Q: The target is the bacterial addiction module toxin RelE: MTREFIRTNEFEKRCKSLGLSEDNIRELESFLCLYPEAGDLIQGTGGLRKLRWSLPDTGKSGGIRVVYVDFAFYEKIYFISAYSKSEKVNLSKEACNQIKKYIKLLNDEIRKK

The starting binder is a nanobody, numbered sequentially along its chain: DVQLVESGGGLVQAGGSLRLSCAASGFTFSDYAMYWGRQAPGKGREWVSGIIPDGSRTAYASSVKGRFTISRDNAKNTLYLQMNNLKPEDTALYYCVKFPIDFDSGGPYPGQGSYWGQGTQVTVSS

Folding the sequences together gives this model.
Amino acid sequence: MTREFIRTNEFEKRCKSLGLSEDNIRELESFLCLYPEAGDLIQGTGGLRKLRWSLPDTGKSGGIRVVYVDFAFYEKIYFISAYSKSEKVNLSKEACNQIKKYIKLLNDEIRKK
Amino acid sequence: DVQLVESGGGLVQAGGSLRLSCAASGFTFSDYAMYWGRQAPGKGREWVSGIIPDGSRTAYASSVKGRFTISRDNAKNTLYLQMNNLKPEDTALYYCVKFPIDFDSGGPYPGQGSYWGQGTQVTVSS
């Protein structure tokens, strides 16, 4: 089983501001290669998943959340964003609908190939 | 104490094969996902291949897919990497890695504190 990981500009900016190293991100990718469905589906988004991520320096549980989409049929995972536990963001119904449209657009772009 | 001891590296010509082994002790081997990682001179660490505890799911970096095969023998507490059609760019120190996975009511998520062995050198000549 293989996954290609696409890191969006938003995800890269968030990882930089959270102080995450390339090695941290590669370990996350290694995990998702084996457990691509580990993140909880966020209802109303059409496929967005939120995964707790425990860092080497953070103890028992991660203070980080990673938001991604697994297009399993195409063997692709898109990293959408990341945030600290303290930055918790509540998604409105409108925001969920906008995310759903974005995910559908990504899926349609992948299917053209 | 967790111990991971890699072996089976060496000097091989391009197109050749090697089989790496990793003897594990100090933990219940069959409970953990395991990985092979590698590090080439002057470069960062690269994930190569992973396998879940019961061996039923494997994953590979795109650079090694179709050439490398990961396996495990839980009765012998041993992790393996069969490397075929080796290329000069496969030259690296290869590490056996125990990957900690944490759980809660939401299921598995990546933990911290992966354990790396000492490594075994693979050198592929052109």

A: Every structure and every gain, loss or lack of change described here is estimated by computation, not measured.

Q: What happens with P to M at position 108 and Q to L at position 112, both in CDR3?

A: The predicted effect is negative. Binder P108 rests against target F31 and Y35, whereas methionine keeps only Y35. L112 retains target L55 and P56 but loses S54. Either loss could matter, and the starting design remains the parent.

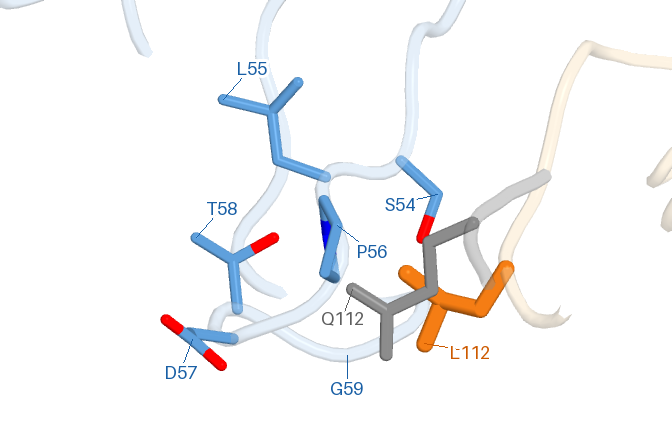
Q to L at position 112 near target S54, L55 and P56, with the old side chain gray, the new one orange and target residues blue. These views use one predicted model apiece and draw its polar contacts as dashes; the text counts only contacts that most of the models share.

Q: What about Y to R at position 35, P to D at position 53 and P to R at position 110?

A: These are predicted to weaken binding greatly, and no reliable complex emerges. In the parent, binder Y35 in CDR1 lies against target S30 and L34, P53 in CDR2 only grazes the target, and P110 nestles against target F31, L51 and W53. Charges probably suit these largely nonpolar surfaces poorly.

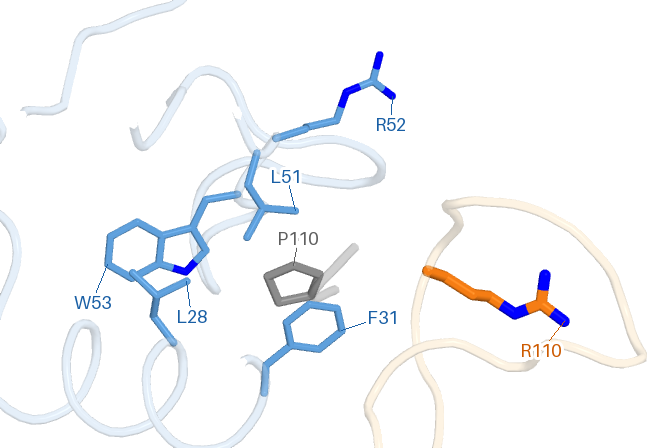
P to R at position 110, overlaid on the parent's pose near target F31, L51 and W53.

Q: And I to A at position 51, I to Y at position 101 and P to G at position 108?

A: This candidate is predicted to bind far worse, with no dependable placement. Binder I51 in CDR2 hardly meets the target, but I101 and P108 in CDR3 both cover target F31 and Y35. Enlarging one and removing the other's ring may spoil that fit.

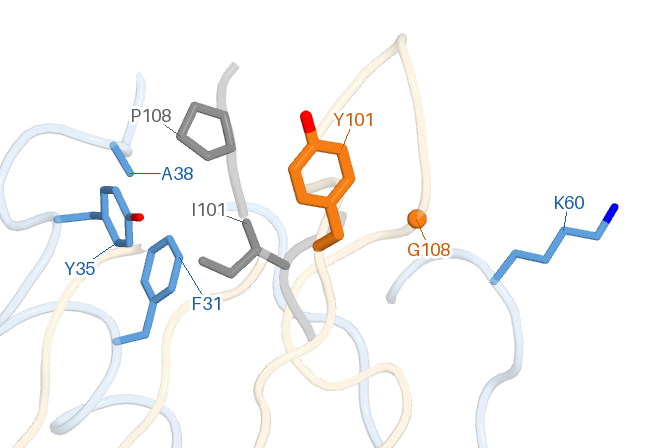
P to G at position 108 and I to Y at position 101, overlaid on the parent's pose near target F31 and Y35.

Q: Suppose we take Y to R at position 109, P to K at position 110 and Q to K at position 112?

A: The set is predicted to be deleterious. The binder shifts, position 109 loses its hydrogen bond and packing with target R52, and neither lysine finds a lasting partner. Binder F103 reaches target F31, apparently without compensating.

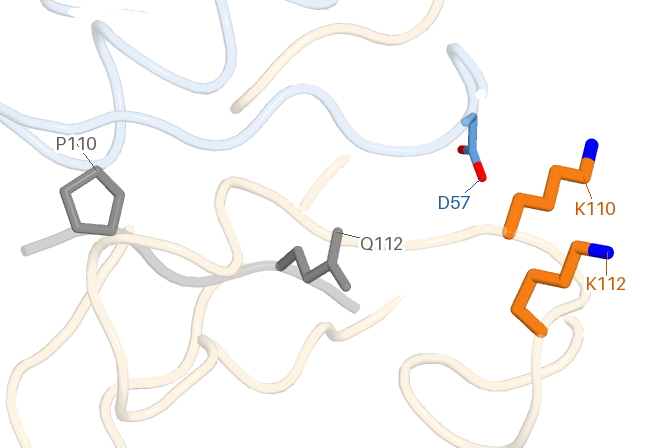
P to K at position 110 and Q to K at position 112 near target D57, with the parent overlaid on the new pose.

Q: How about G to S at position 106, G to I at position 111 and Q to K at position 112?

A: The predicted effect is positive, and this becomes the parent. Binder I111 packs against target S54, which glycine only brushed. K112 keeps target L55 and P56 and forms a backbone hydrogen bond with S54, while S106 stays peripheral. Binder R57 also gains a salt bridge to target E37. A better seated CDR3 may explain the gain, though no substitution is isolated.

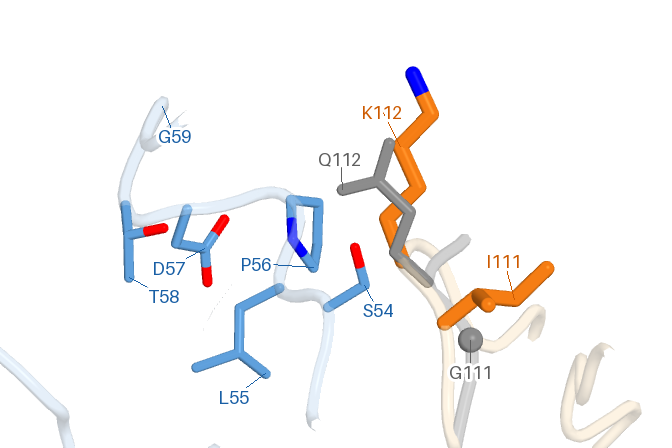
Q to K at position 112 and G to I at position 111 near target S54, L55 and P56.

Q: What follows from T to S at position 58, A to I at position 59 and K to A at position 112?

A: They are predicted to weaken binding. In CDR2, S58 loses the backbone hydrogen bond to target M1, while I59 touches target C33 and L34 just as alanine does. A112 keeps its backbone bond but no longer reaches target P56. The new salt bridge also disappears, so both loops seem to loosen.

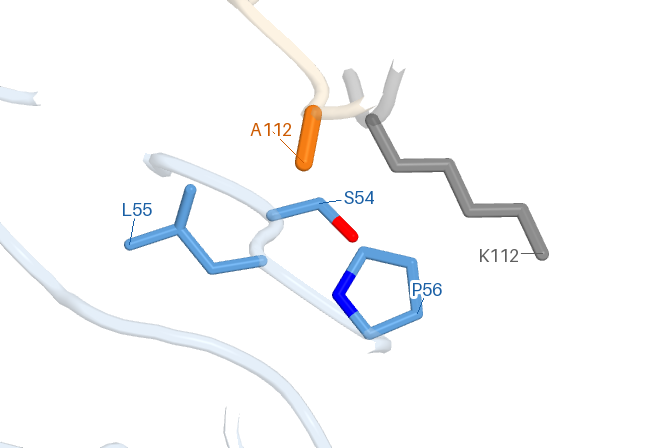
K to A at position 112 beside target S54, L55 and P56.

Q: What of S to T at position 106 and Y to F at position 109?

A: The predicted effect is strongly negative, leaving the binding geometry uncertain. Binder S106 only skims target A38 and D40, while Y109 lies against target R52 and S54. Losing the tyrosine hydroxyl beside these polar residues may hurt, as could branching at 106.

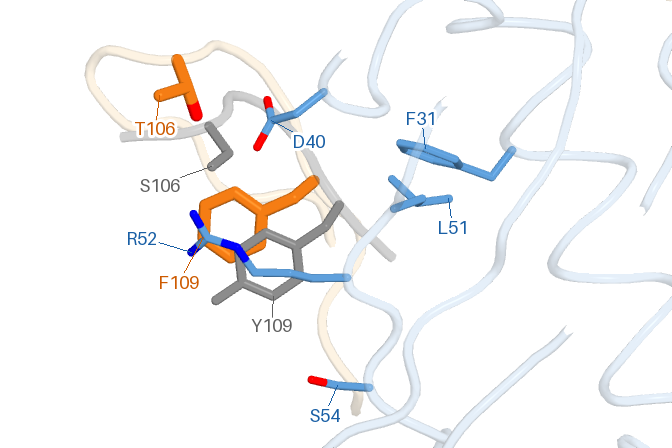
Y to F at position 109 and S to T at position 106 near target D40, R52 and S54.

Q: And I to S at position 52, F to Y at position 99 and Y to R at position 109?

A: The candidate is predicted to bind much worse and has no trustworthy pose. Binder I52 in CDR2 normally covers target L34 and Y35, and F99 in CDR3 meets target E27 and F31. Both become more polar, and arginine at 109 may be repelled by target R52.

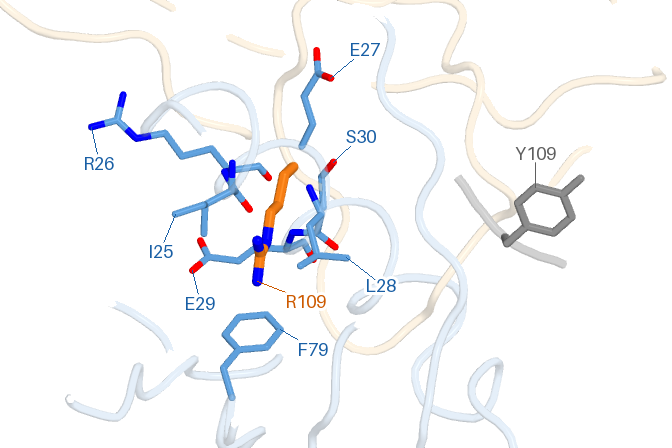
Y to R at position 109, overlaid on the parent's pose, with target I25 through S30 and F79 drawn.

Q: What do P to V at position 108 and I to S at position 111 do?

A: They are predicted to be highly deleterious, with no convincing complex. Valine is nonpolar but lacks the ring that binder P108 presents to target F31 and Y35, and serine offers target S54 less surface than isoleucine. The loop's shape may suffer too.

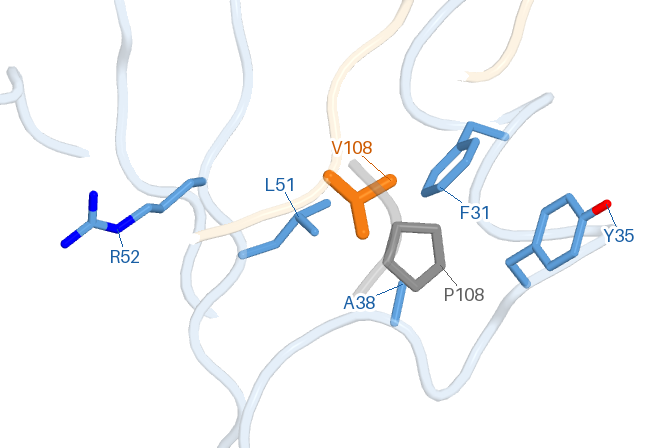
P to V at position 108 near target F31 and Y35.

Q: How do T to N at position 58 and F to N at position 99 fare?

A: Binding is predicted to weaken sharply, and the pose is unresolved. Asparagine is probably a poor replacement for binder F99 against the ring of target F31. The other substitution could disturb the backbone pairing of binder T58 with target M1.

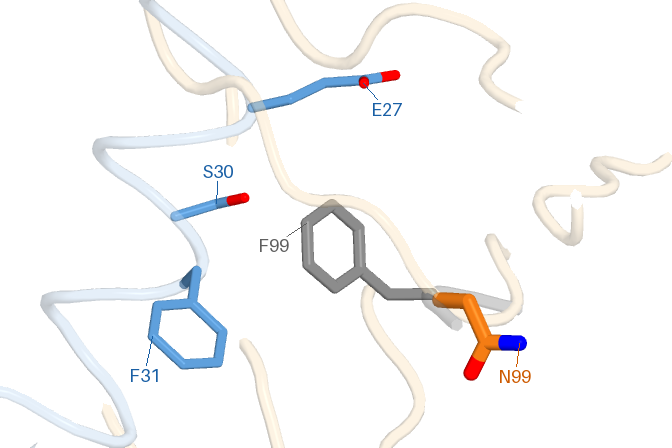
F to N at position 99, overlaid on the parent's pose near target E27, S30 and F31.

Q: What about F to P at position 99 with I to F at position 101?

A: The predicted effect is very negative, again without a reliable arrangement. Both binder positions contact target F31 in the parent. Proline shortens one side chain and constrains the backbone, while phenylalanine may crowd the space isoleucine fills.

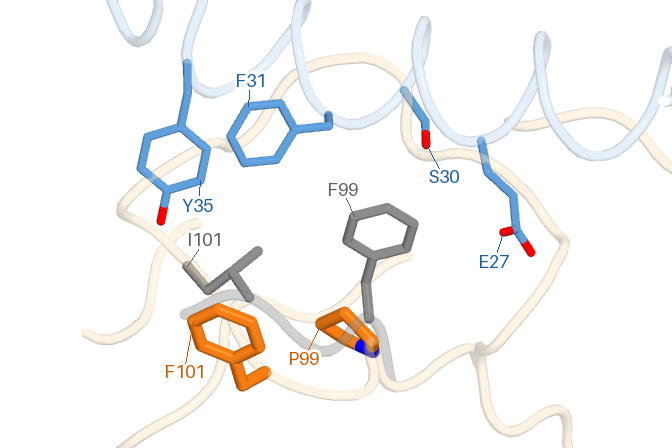
I to F at position 101 and F to P at position 99, overlaid on the parent's pose near target F31 and Y35.

Q: And F to M at position 99 with K to L at position 112?

A: This pair is predicted to strengthen binding and is carried forward. Flexible M99 gives up target E27 but lies along S30, F31 and L34. L112 keeps the backbone bond and lysine's packing partners, adding target L20, N24 and W53. Binder G113 gains a backbone hydrogen bond to target E27. Better nonpolar packing plausibly outweighs the contacts lost at binder A59 and I111.

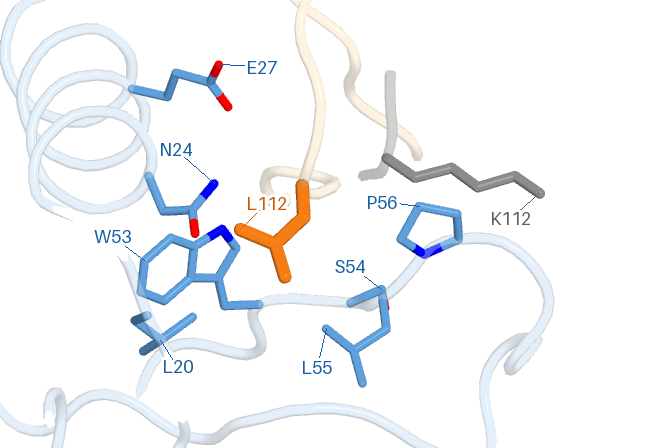
K to L at position 112 among target L20, N24, W53, L55 and P56.

Q: What happens with L to K at position 112 and G to K at position 113?

A: This is predicted to bind worse. K112 forms a salt bridge with target D57 but leaves L20 and W53. K113 loses glycine's backbone bond to target E27 and finds no stable partner. The added charge pair apparently cannot cover those losses.

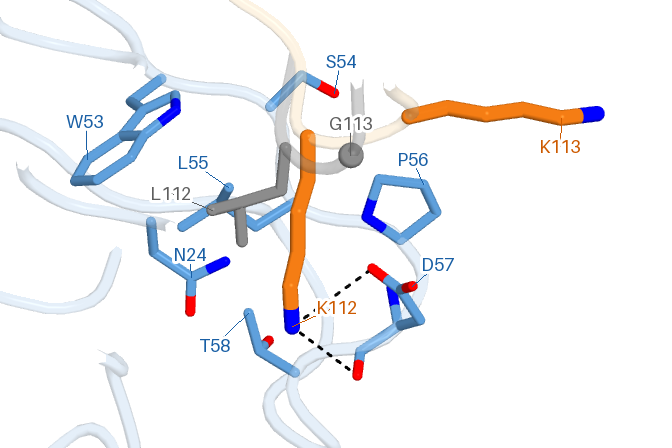
L to K at position 112 and G to K at position 113 near target W53, L55 and D57.

Q: How about D to N at position 104 and P to L at position 110?

A: These are predicted to be severely deleterious, and the binder cannot be placed with confidence. Neutral asparagine cannot reproduce the salt bridge from binder D104 to target R52. Leucine may also alter how position 110 fits against target F31, L51 and W53.

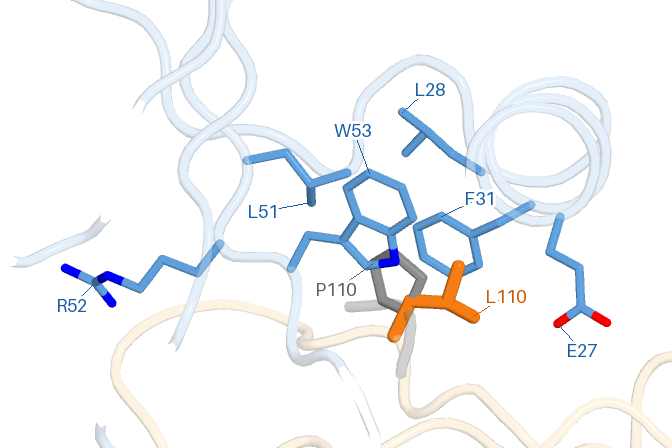
P to L at position 110 near target F31, L51 and W53.

Q: And I to D at position 52, P to L at position 110 and L to Y at position 112?

A: The predicted effect is strongly negative. Binder D52 scarcely reaches target L34 and Y35, which isoleucine covers. L110 still packs, trading target L51 for L28, and adds a backbone bond to R52. Y112 loses target L20, N24, W53 and P56 while meeting D57. Lost nonpolar coverage is a likely cause.

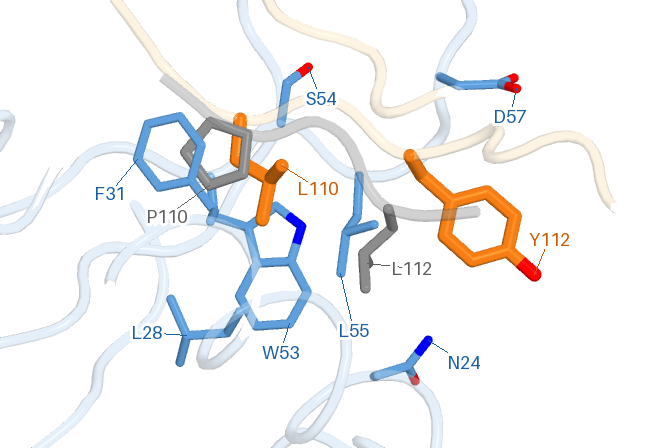
P to L at position 110 and L to Y at position 112 near target L28, F31, W53 and L55.

Q: What comes of M to P at position 99 and L to Q at position 112?

A: The candidate is predicted to bind far worse, with no credible pose. Proline probably cannot span target S30, F31 and L34 as methionine does, and glutamine is less suited to target L20, W53 and L55. The starting design accommodates Q112, so proline is the likelier culprit.

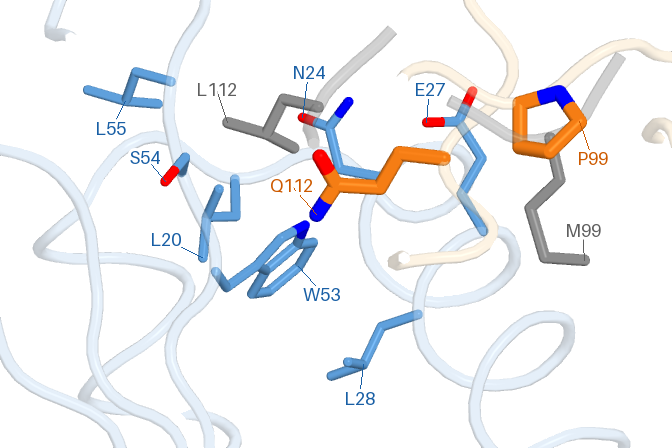
L to Q at position 112 and M to P at position 99, overlaid on the parent's pose near target L20, W53 and L55.

Q: What about P to G at position 100 and F to W at position 103?

A: The pair is predicted to be beneficial and becomes the parent. Neither CDR3 position holds a steady target contact before or after. Binder R57 even loses packing on target L34, and S106 a hydrogen bond to target D40. The contacts do not explain the gain; an effect on loop shape is only a possibility.

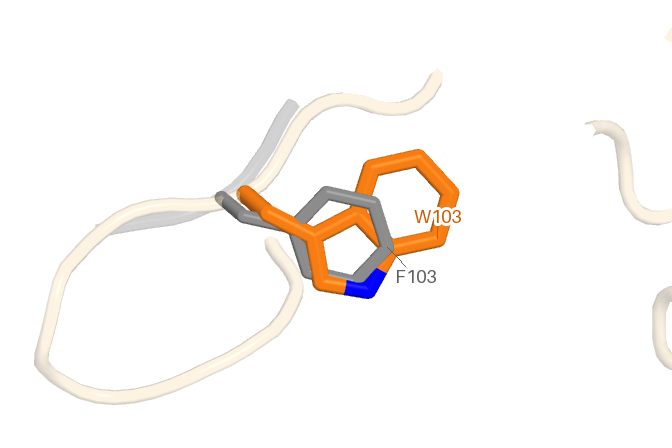
F to W at position 103, with no target residue close enough to draw.

Q: And A to K at position 33 with Y to F at position 109?

A: They are predicted to weaken binding greatly, leaving no reliable pose. Binder A33 in CDR1 only brushes target L34 and Y35, where a long charged residue may not fit. F109 again lacks the hydroxyl near target R52 and S54, but its own effect is not isolated.

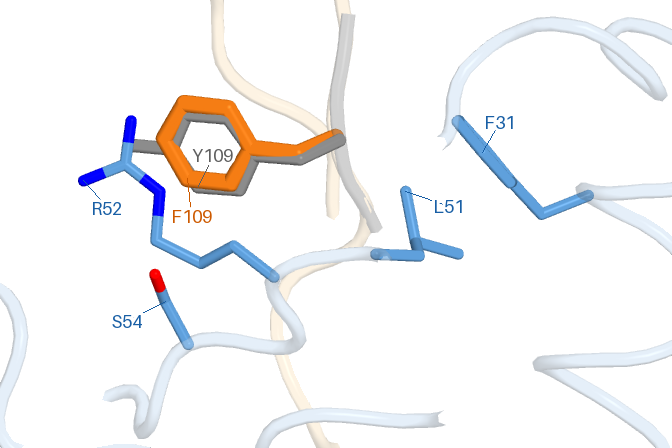
Y to F at position 109 near target R52 and S54.

Q: What do Y to R at position 35 and R to L at position 57 do?

A: Their predicted effect is strongly negative. Binder R35 still touches target S30. L57 keeps target M1 and packs on L34, but cannot make arginine's hydrogen bond to the L34 backbone. That loss and a possibly buried charge at 35 could both contribute.

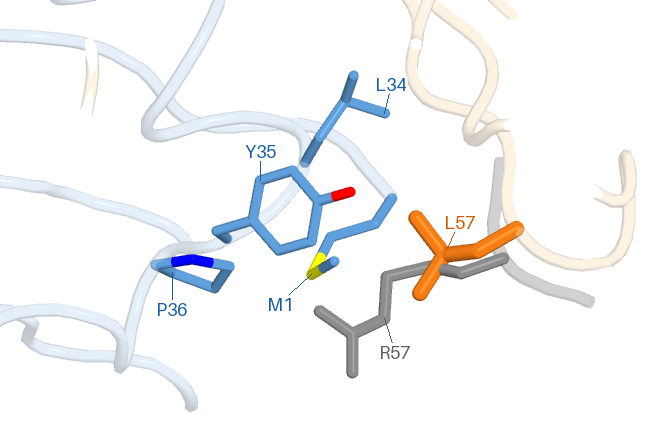
R to L at position 57 near target M1, L34 and Y35.

Q: Which design is best overall?

A: It is the parent that introduced G100 and W103: DVQLVESGGGLVQAGGSLRLSCAASGFTFSDYAMYWGRQAPGKGREWVSGIIPDGSRTAYASSVKGRFTISRDNAKNTLYLQMNNLKPEDTALYYCVKMGIDWDSSGPYPILGSYWGQGTQVTVSS

It also carries M99, S106, I111 and L112. It is predicted to bind far better than the start, with a confidently modelled interface.

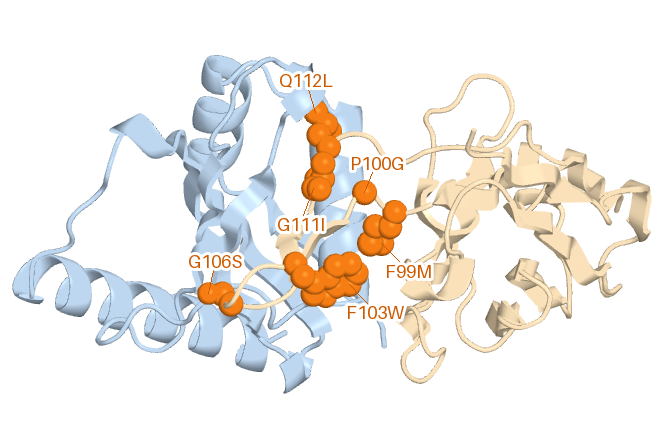
The final complex, with the target pale blue, the binder pale orange and side chains that differ from the start as orange spheres.

Q: What does this target want from a binder?

A: The predictions favor close nonpolar coverage of target F31, L34 and Y35, supplied by binder I52, M99, I101 and P108, with framework W47 against target S30 and C33. They favor proline at 110 against target F31, L51 and W53, and leucine at 112 beside target L55.

Polar anchors complete the modelled interface. Binder D104 pairs with target R52, which Y109 also covers, K65 pairs with target E75, and R57 bonds to the target L34 backbone. The backbone of binder T58 and Y60 bonds to target M1, that of P110 and L112 to S54, and that of G113 and S114 to E27.

The predictions disfavor charged or small polar residues at binder position 52, proline at 99, arginine at 35, and replacement of P108, Y109 or P110. Because substitutions always come in groups, these preferences are inferred from combinations.